Engineer: The target is a carbohydrate-binding module family 13 protein from Hydnum rufescens UP504.

Target sequence: MAPTSVFKNLQSQTVADLDTVSKKFVNGYPLSGHPNQQWILEHDHDDYYFIKNAGFGEYLSIEGDLNKPHDGTRVIGSAQKQSWKVTTDSSPTHRRIFYRNTQFVVDLDRGLAAPGTPIQLWTSGGTPNQAWIFESASI

Starting minibinder: QPPRSDEPPTPEEEVELYLEAFRENLAYYKENMDKGSGERLRILAAMIRELIEKYKDNPEARKKLEEALKEV

The predicted pose of the binder on its target:
């Protein structure tokens, strides 16, 4: 099953948004109801998924060398899909999204609610700005 | 791993984040004039008005935000 969801950040309450201006960067942005904020999980294996943006049809990926993620690597939309491990933490409603089998997670920079706040890879720290609530969306 | 500040942004830093998003989307809207970019710009303007209220006692921050809205 591949439900369509928004990814709401636990700290900011904004959502993961594939920026309609750059058509590349994924940022935190207030919920708009538009498809660029809606994501489809396509099962890969185990608890790994490809994550497709409903608005652009592109996949969650990273900027730069795919084999050299680091703190601050920007999360982007790309035609090239990547496998993401989606887990829960101590709260079963909170998801953390790991890049491949690494310890880098999808991170909203300092958990800021400001529109356009970068979403990036960061070393997993168990912090609320790295936790996401997946809420059903209607397309 | 370089340490990341867990401190909230300063008013100046927060204002600049909002203004950067607003300016970028305003420029995009002026070039494209499509419904989606217009709606995104309206959402940003509403958030800036809320931020003006948040910073009502900070004249420098308030002035920058108000000036940005006048460009619409």
């Amino acid at each position: 099953m591949a439900p369509t969801s928004v990814f709401k950040n636990l700290q900011s309450q904004t959502v993961a948004d594939l920026d309609t201006v750059s058509k590349k960067f994924v940022n935190g942005y207030p919920l708009s109801g538009h498809p660029n904020q809606q994501w489809i999980l396509e099962h890969d294996h185990d608890d790994y998924y490809f994550i497709k943006n409903a608005g652009f049809g592109e996949y969650l990926s990273i900027e730069g060398d795919l084999n050299k993620p680091h703190d601050g690597t920007r999360v982007i939309g790309s035609a090239q899909k990547q496998s993401w491990k989606v887990t829960t933490d101590s709260s079963p409603t909170h998801r953390r999204i790991f890049y491949r089998n690494t310890q880098f997670v999808v991170d909203l920079d300092r958990g800021l609610a400001a529109p356009g706040t970068p979403i990036q890879l960061w070393t997993s720290g168990g912090t609320p700005n790295q936790a996401w609530i997946f809420e059903s969306a209607s397309i | 791993q370089p340490p990341r500040s867990d401190e909230p942004p300063t008013p100046e830093e927060e204002v600049e984040l909002y203004l950067e998003a607003f300016r970028e989307n305003l420029a995009y809207y002026k070039e494209n004039m499509d419904k989606g970019s217009g709606e995104r710009l309206r959402i940003l303007a509403a958030m800036i008005r809320e931020l003006i209220e948040k910073y009502k006692d900070n004249p420098e921050a308030r002035k920058k935000l108000e000036e940005a809205l006048k460009e619409v």

All structures and outcomes here are computed, not measured. How does N25I fare?

Analyst: It ranks lower than the starting design, which remains the reference. Binder Asn25, in helix 1, only grazes target Val21. The candidate has no reliable pose, so contacts cannot explain the drop.

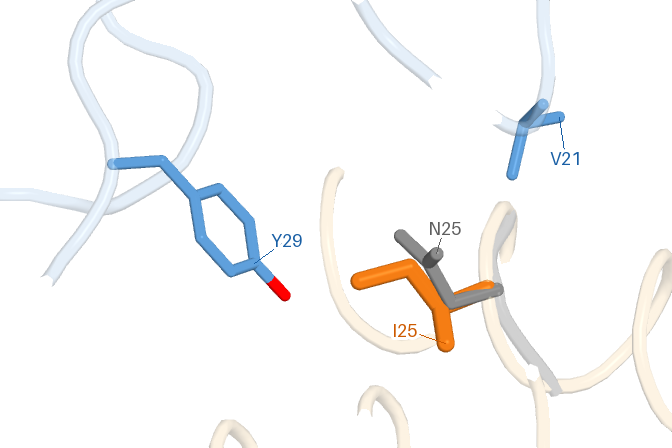
N25I overlaid on the earlier pose near target Val21 and Tyr29, with the old side chain gray, the new orange and target residues blue. Here and below, any dashes link polar atoms that lie close in one sampled model; a bond that most other predictions lack is treated as absent in the text.

Engineer: What about R4K+E7A+E39A?

Analyst: That ranks lower, with no dependable pose. In the reference, binder loop residue Arg4 forms a salt bridge with target Asp107 and rests against Trp122. Binder Glu7 brushes target Arg110, and Glu39, in helix 2, hydrogen-bonds to target His34. No single mutation can be blamed.

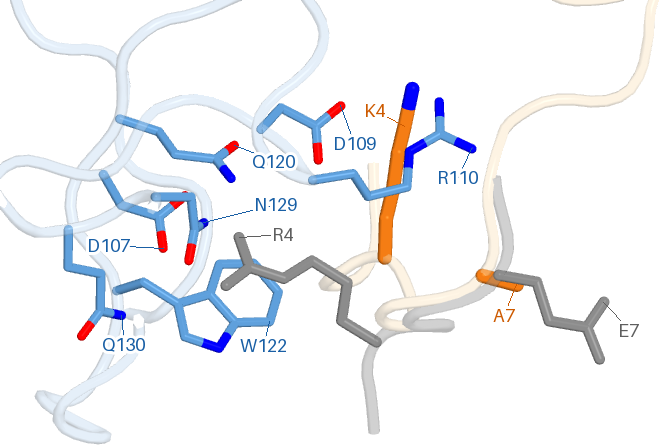
R4K+E7A overlaid on the earlier pose near target Asp107, Arg110 and Trp122.

Engineer: And R4I alone?

Analyst: The ranking falls and the pose is uncertain. Isoleucine is hydrophobic but cannot pair with target Asp107, suggesting that the arginine's charge or reach matters.

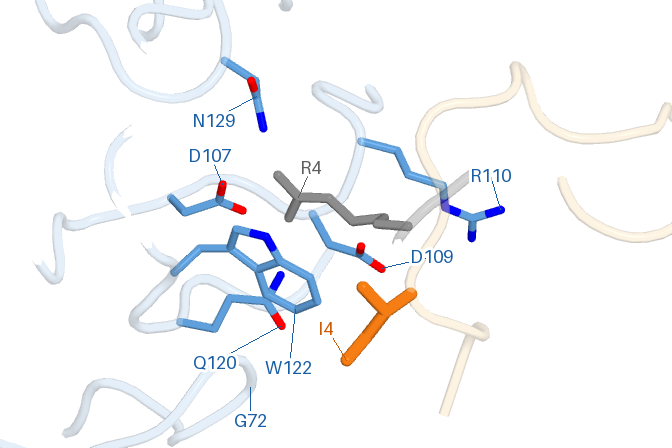
R4I overlaid on the earlier pose near target Asp107 and Trp122.

Engineer: How does L17F+A21L+E39D do?

Analyst: It ranks lower. On helix 1, binder Leu17 and Ala21 lie against target Ala114 and Pro115, respectively. Both grow, while Asp39 has less reach toward target His34. Crowding or a lost hydrogen bond could be responsible, but no trustworthy pose settles it.

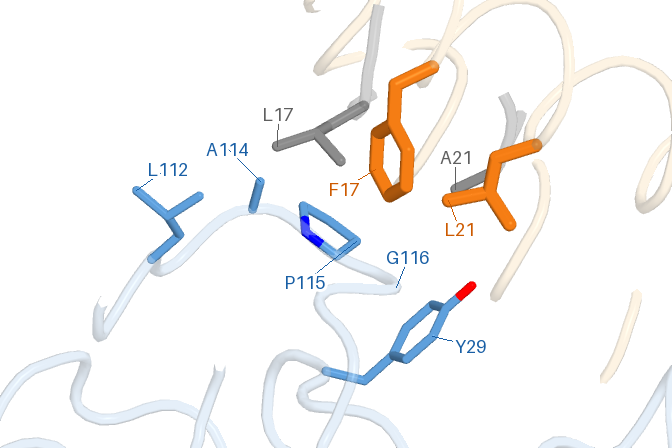
L17F+A21L beside target Tyr29, Ala114 and Pro115.

Engineer: What does A21E do?

Analyst: It ranks higher and becomes the reference. Binder Glu21 keeps alanine's contact with target Pro115 and also reaches Tyr29, lying against it and making a hydrogen bond. A carboxylate on a longer chain plausibly suits both the tyrosine's hydroxyl and its ring. Binder Arg4 also gains a salt bridge to target Asp109.

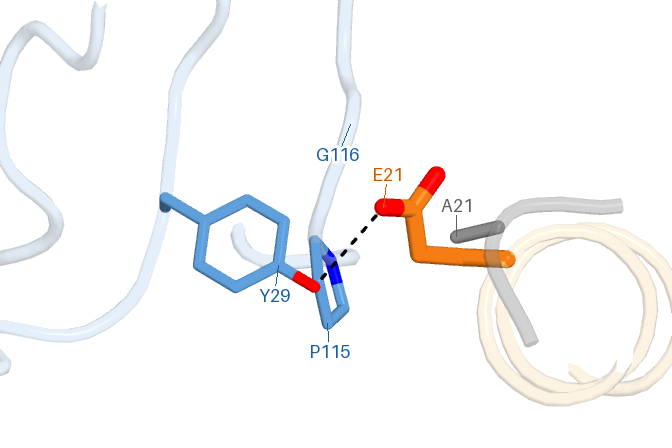
A21E beside target Tyr29, Pro115 and Gly116.

Engineer: What happens with M47V?

Analyst: This candidate ranks far lower, without a reliable pose. Binder Met47, in helix 2, spans target Pro30 and Pro115. Valine may be too short to cover both in this reference.

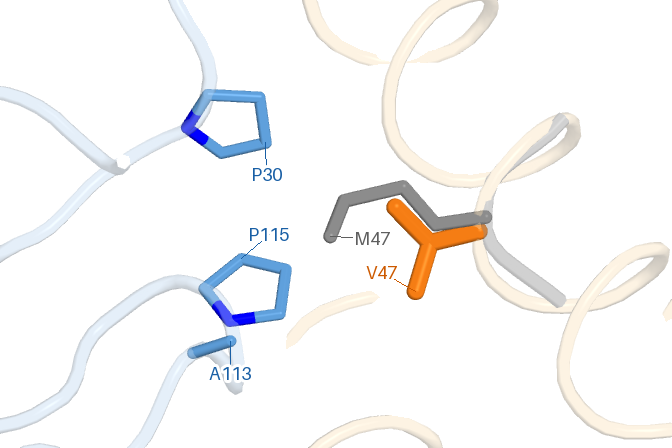
M47V overlaid on the earlier pose near target Pro30 and Pro115.

Engineer: And E13H?

Analyst: It also ranks far lower. Binder Glu13, in helix 1, forms a salt bridge with target Arg110, which a mostly neutral histidine cannot reproduce. That may contribute, though the new pose is too uncertain to tell.

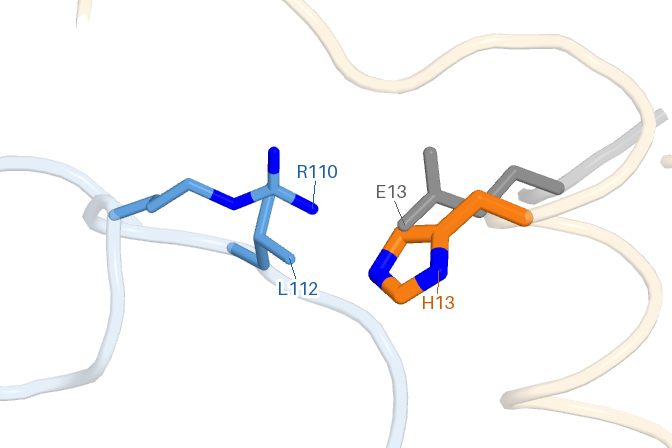
E13H beside target Arg110 and Leu112.

Engineer: Where does Y28Q land?

Analyst: Lower than the reference. Binder Tyr28, in helix 1, sits against target Val21, whereas glutamine only skims it, probably for lack of a broad ring. Binder Arg4 also loses target Asp109, and binder Leu44 loses target Tyr29.

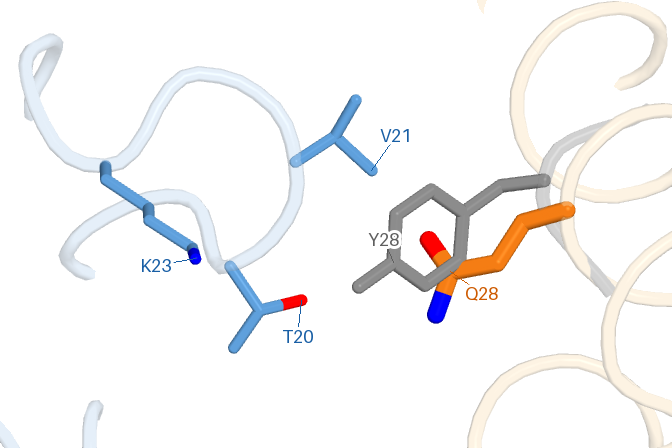
Y28Q beside target Thr20, Val21 and Lys23.

Engineer: What about E20K+N25R+G36L?

Analyst: The combination ranks far lower and has no dependable pose. Binder Glu20 in helix 1 and Gly36 in helix 2 have no lasting target contacts, and Asn25 only brushes target Val21 and Tyr29. So little is given up that the contacts leave the drop unexplained.

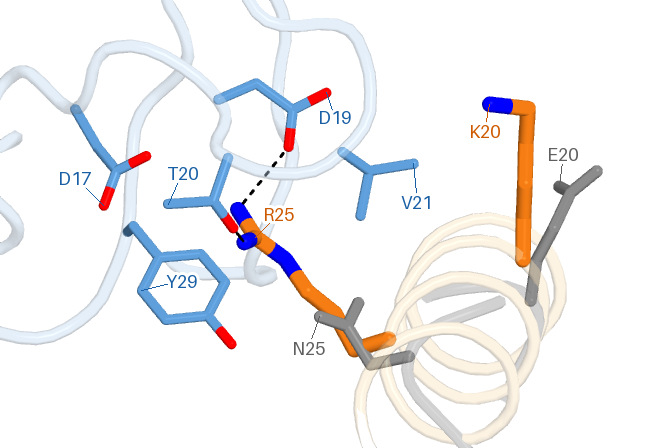
N25R and E20K near target Asp17, Asp19, Val21 and Tyr29.

Engineer: How about R4K+E7K+L44A?

Analyst: It ranks far lower, again with an uncertain pose. Lysine keeps the charge of binder Arg4 but lacks the flat guanidinium group that engages target Asp107 and Asp109. Alanine removes much of binder Leu44, which covers target Tyr29 and Pro115 from helix 2. Binder Glu7 has no persistent contact to lose. These effects cannot be separated.

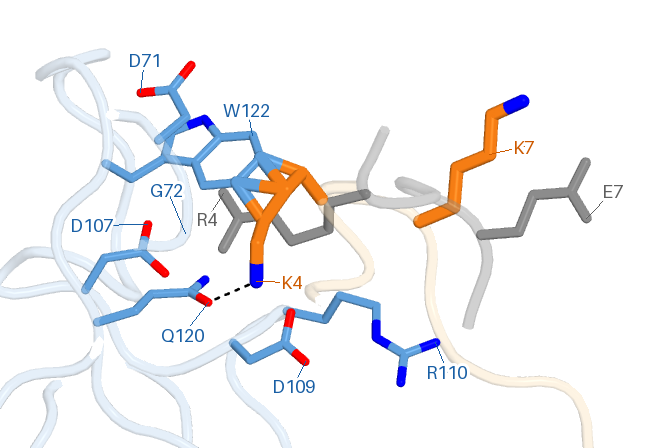
R4K+E7K near target Asp107, Asp109, Arg110 and Trp122.

Engineer: And R4S?

Analyst: That ranks lower. Binder Arg4 pairs with target Asp107 and Asp109 and leans on Arg110 and Trp122, while the short, neutral serine merely grazes Trp122 and Asn129. Binder Ser5 picks up target Arg110, apparently too little to compensate.

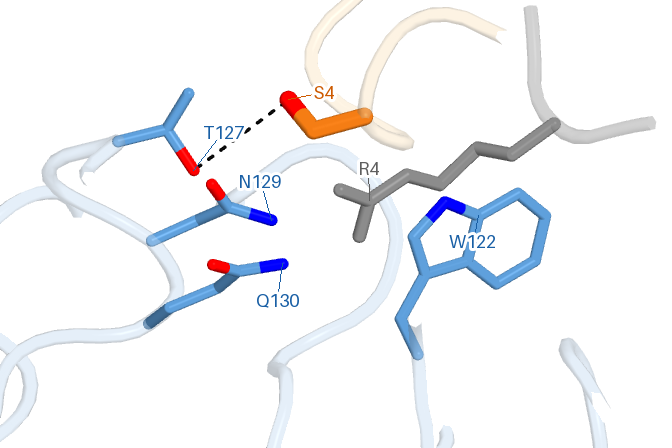
R4S near target Trp122 and Asn129, with the old binder overlaid on the new pose.

Engineer: What does E24R give?

Analyst: It ranks far higher and is the new reference. Binder Glu24, in helix 1, has no stable contact, and in the starting design sits near the like-charged target Asp19. Arginine forms a salt bridge with Asp19 and lies along target Val21, so charge matching is the likely reason. The bridge from binder Glu13 to target Arg110 disappears, evidently dispensable here.

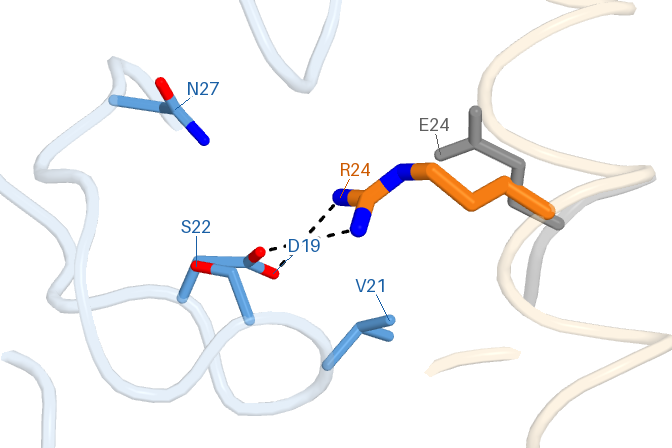
E24R beside target Asp19, Val21 and Ser22.

Engineer: And N25R+G36L+M47V?

Analyst: This ranks higher, and all three mutations carry forward. Where asparagine made only glancing contact, binder Arg25 forms a salt bridge with target Asp19, hydrogen-bonds to Thr20 and Tyr29, and rests on Val21. Binder Leu36 reaches target His34, while Val47 keeps target Pro30 but gives up Pro115. Binder Glu21 is no longer close to the like-charged target Asp19.

None can take the credit alone. Each appeared earlier in a candidate that ranked far lower, so context matters, perhaps including the presence of binder Arg24.

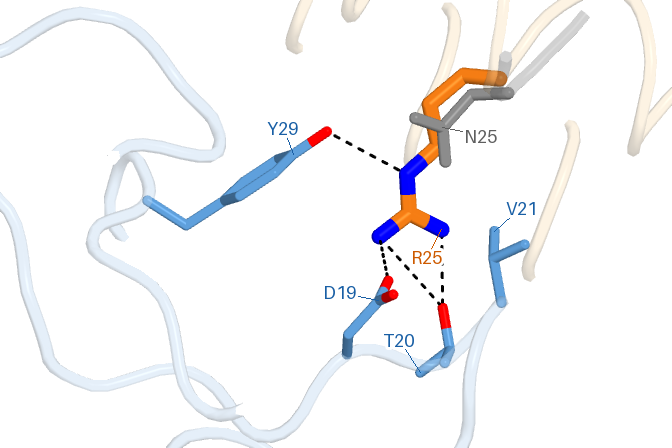
N25R beside target Asp19, Thr20, Val21 and Tyr29.

Engineer: What about A46G?

Analyst: It ranks about level, so the reference stands. Neither side chain at this helix 2 position makes lasting contact with the target. Binder Arg25 loses its packing against target Val21, with little apparent cost.

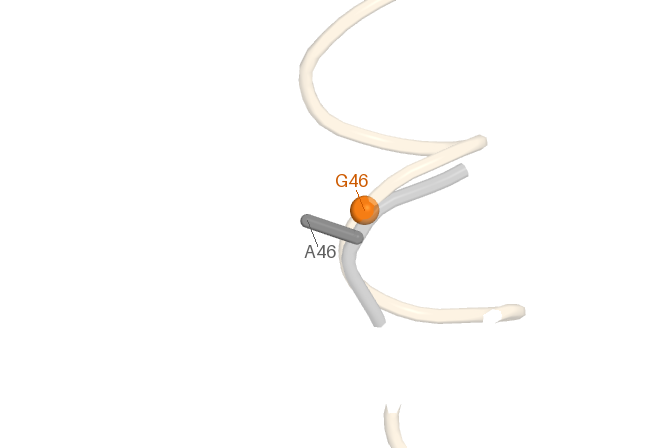
A46G, with no target residue close enough to draw.

Engineer: How does I43S fare?

Analyst: It ranks lower. Binder Ile43, in helix 2, nestles against target Ser32, and the smaller serine loses that contact. Helix 1 contacts change too: binder Glu21 loses its hydrogen bond to target Tyr29, nears Asp19 and touches Gly116. Binder Arg25 gains target Asp17 but loses Thr20 and Val21. The isoleucine's bulk may help seat both helices.

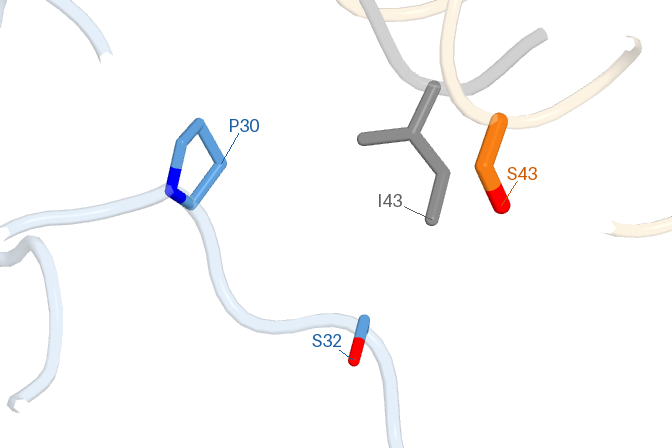
I43S beside target Pro30 and Ser32.

Engineer: And R4E?

Analyst: The candidate ranks far lower. Binder Glu4 keeps none of arginine's contacts, probably because target Asp107 and Asp109 repel it. Binder Glu21 and Arg25 rearrange just as they do with I43S.

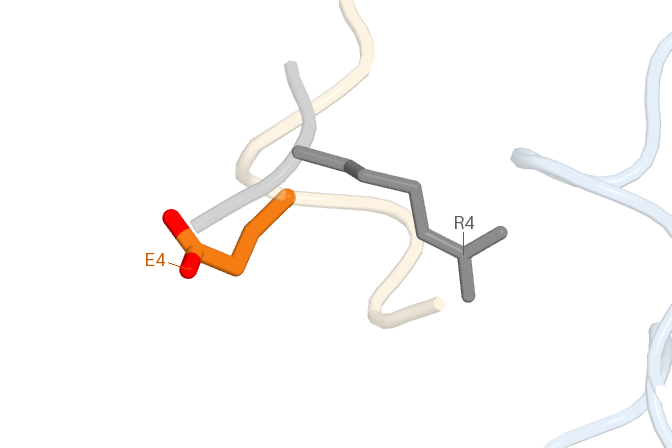
R4E with the old binder overlaid on the new pose and no target residue close enough to draw.

Engineer: Which design is best overall?

Analyst: The one carrying A21E+E24R+N25R+G36L+M47V. It ranks far higher than the start, and its predicted interface is confident.

Final sequence: QPPRSDEPPTPEEEVELYLEEFRRRLAYYKENMDKLSGERLRILAAVIRELIEKYKDNPEARKKLEEALKEV

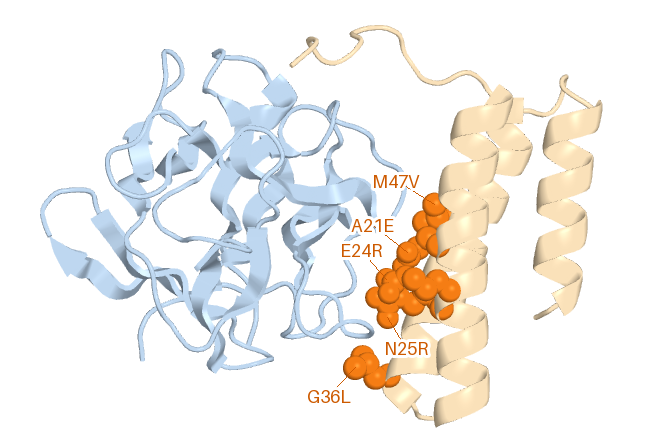
The final complex, with the target pale blue, the binder pale orange and side chains that differ from the start as orange spheres.

Engineer: What does this target want from a binder?

Analyst: The predictions favor arginines facing its acidic patches: binder Arg4 at target Asp107 and Asp109, Arg24 and Arg25 at target Asp19, and Arg40 at target Asp17, though Arg40 is never varied. At binder position 21 they favor glutamate, which hydrogen-bonds to target Tyr29, and at 28 a ring against target Val21.

Nonpolar contacts fill in the rest. Binder Leu17, Tyr18 and Leu44 cover the target surface around Ala114 and Pro115, Pro9 meets target Leu112, and Ile43 and Val47 meet target Ser32 and Pro30. Binder Leu36 and Glu39 both engage target His34.

The predictions disfavor replacing binder Arg4, especially with an acid, leaving glutamate at 24, or swapping Tyr28 or Ile43 for smaller polar residues. Shortening position 47 fares poorly alone and is carried forward only alongside other mutations.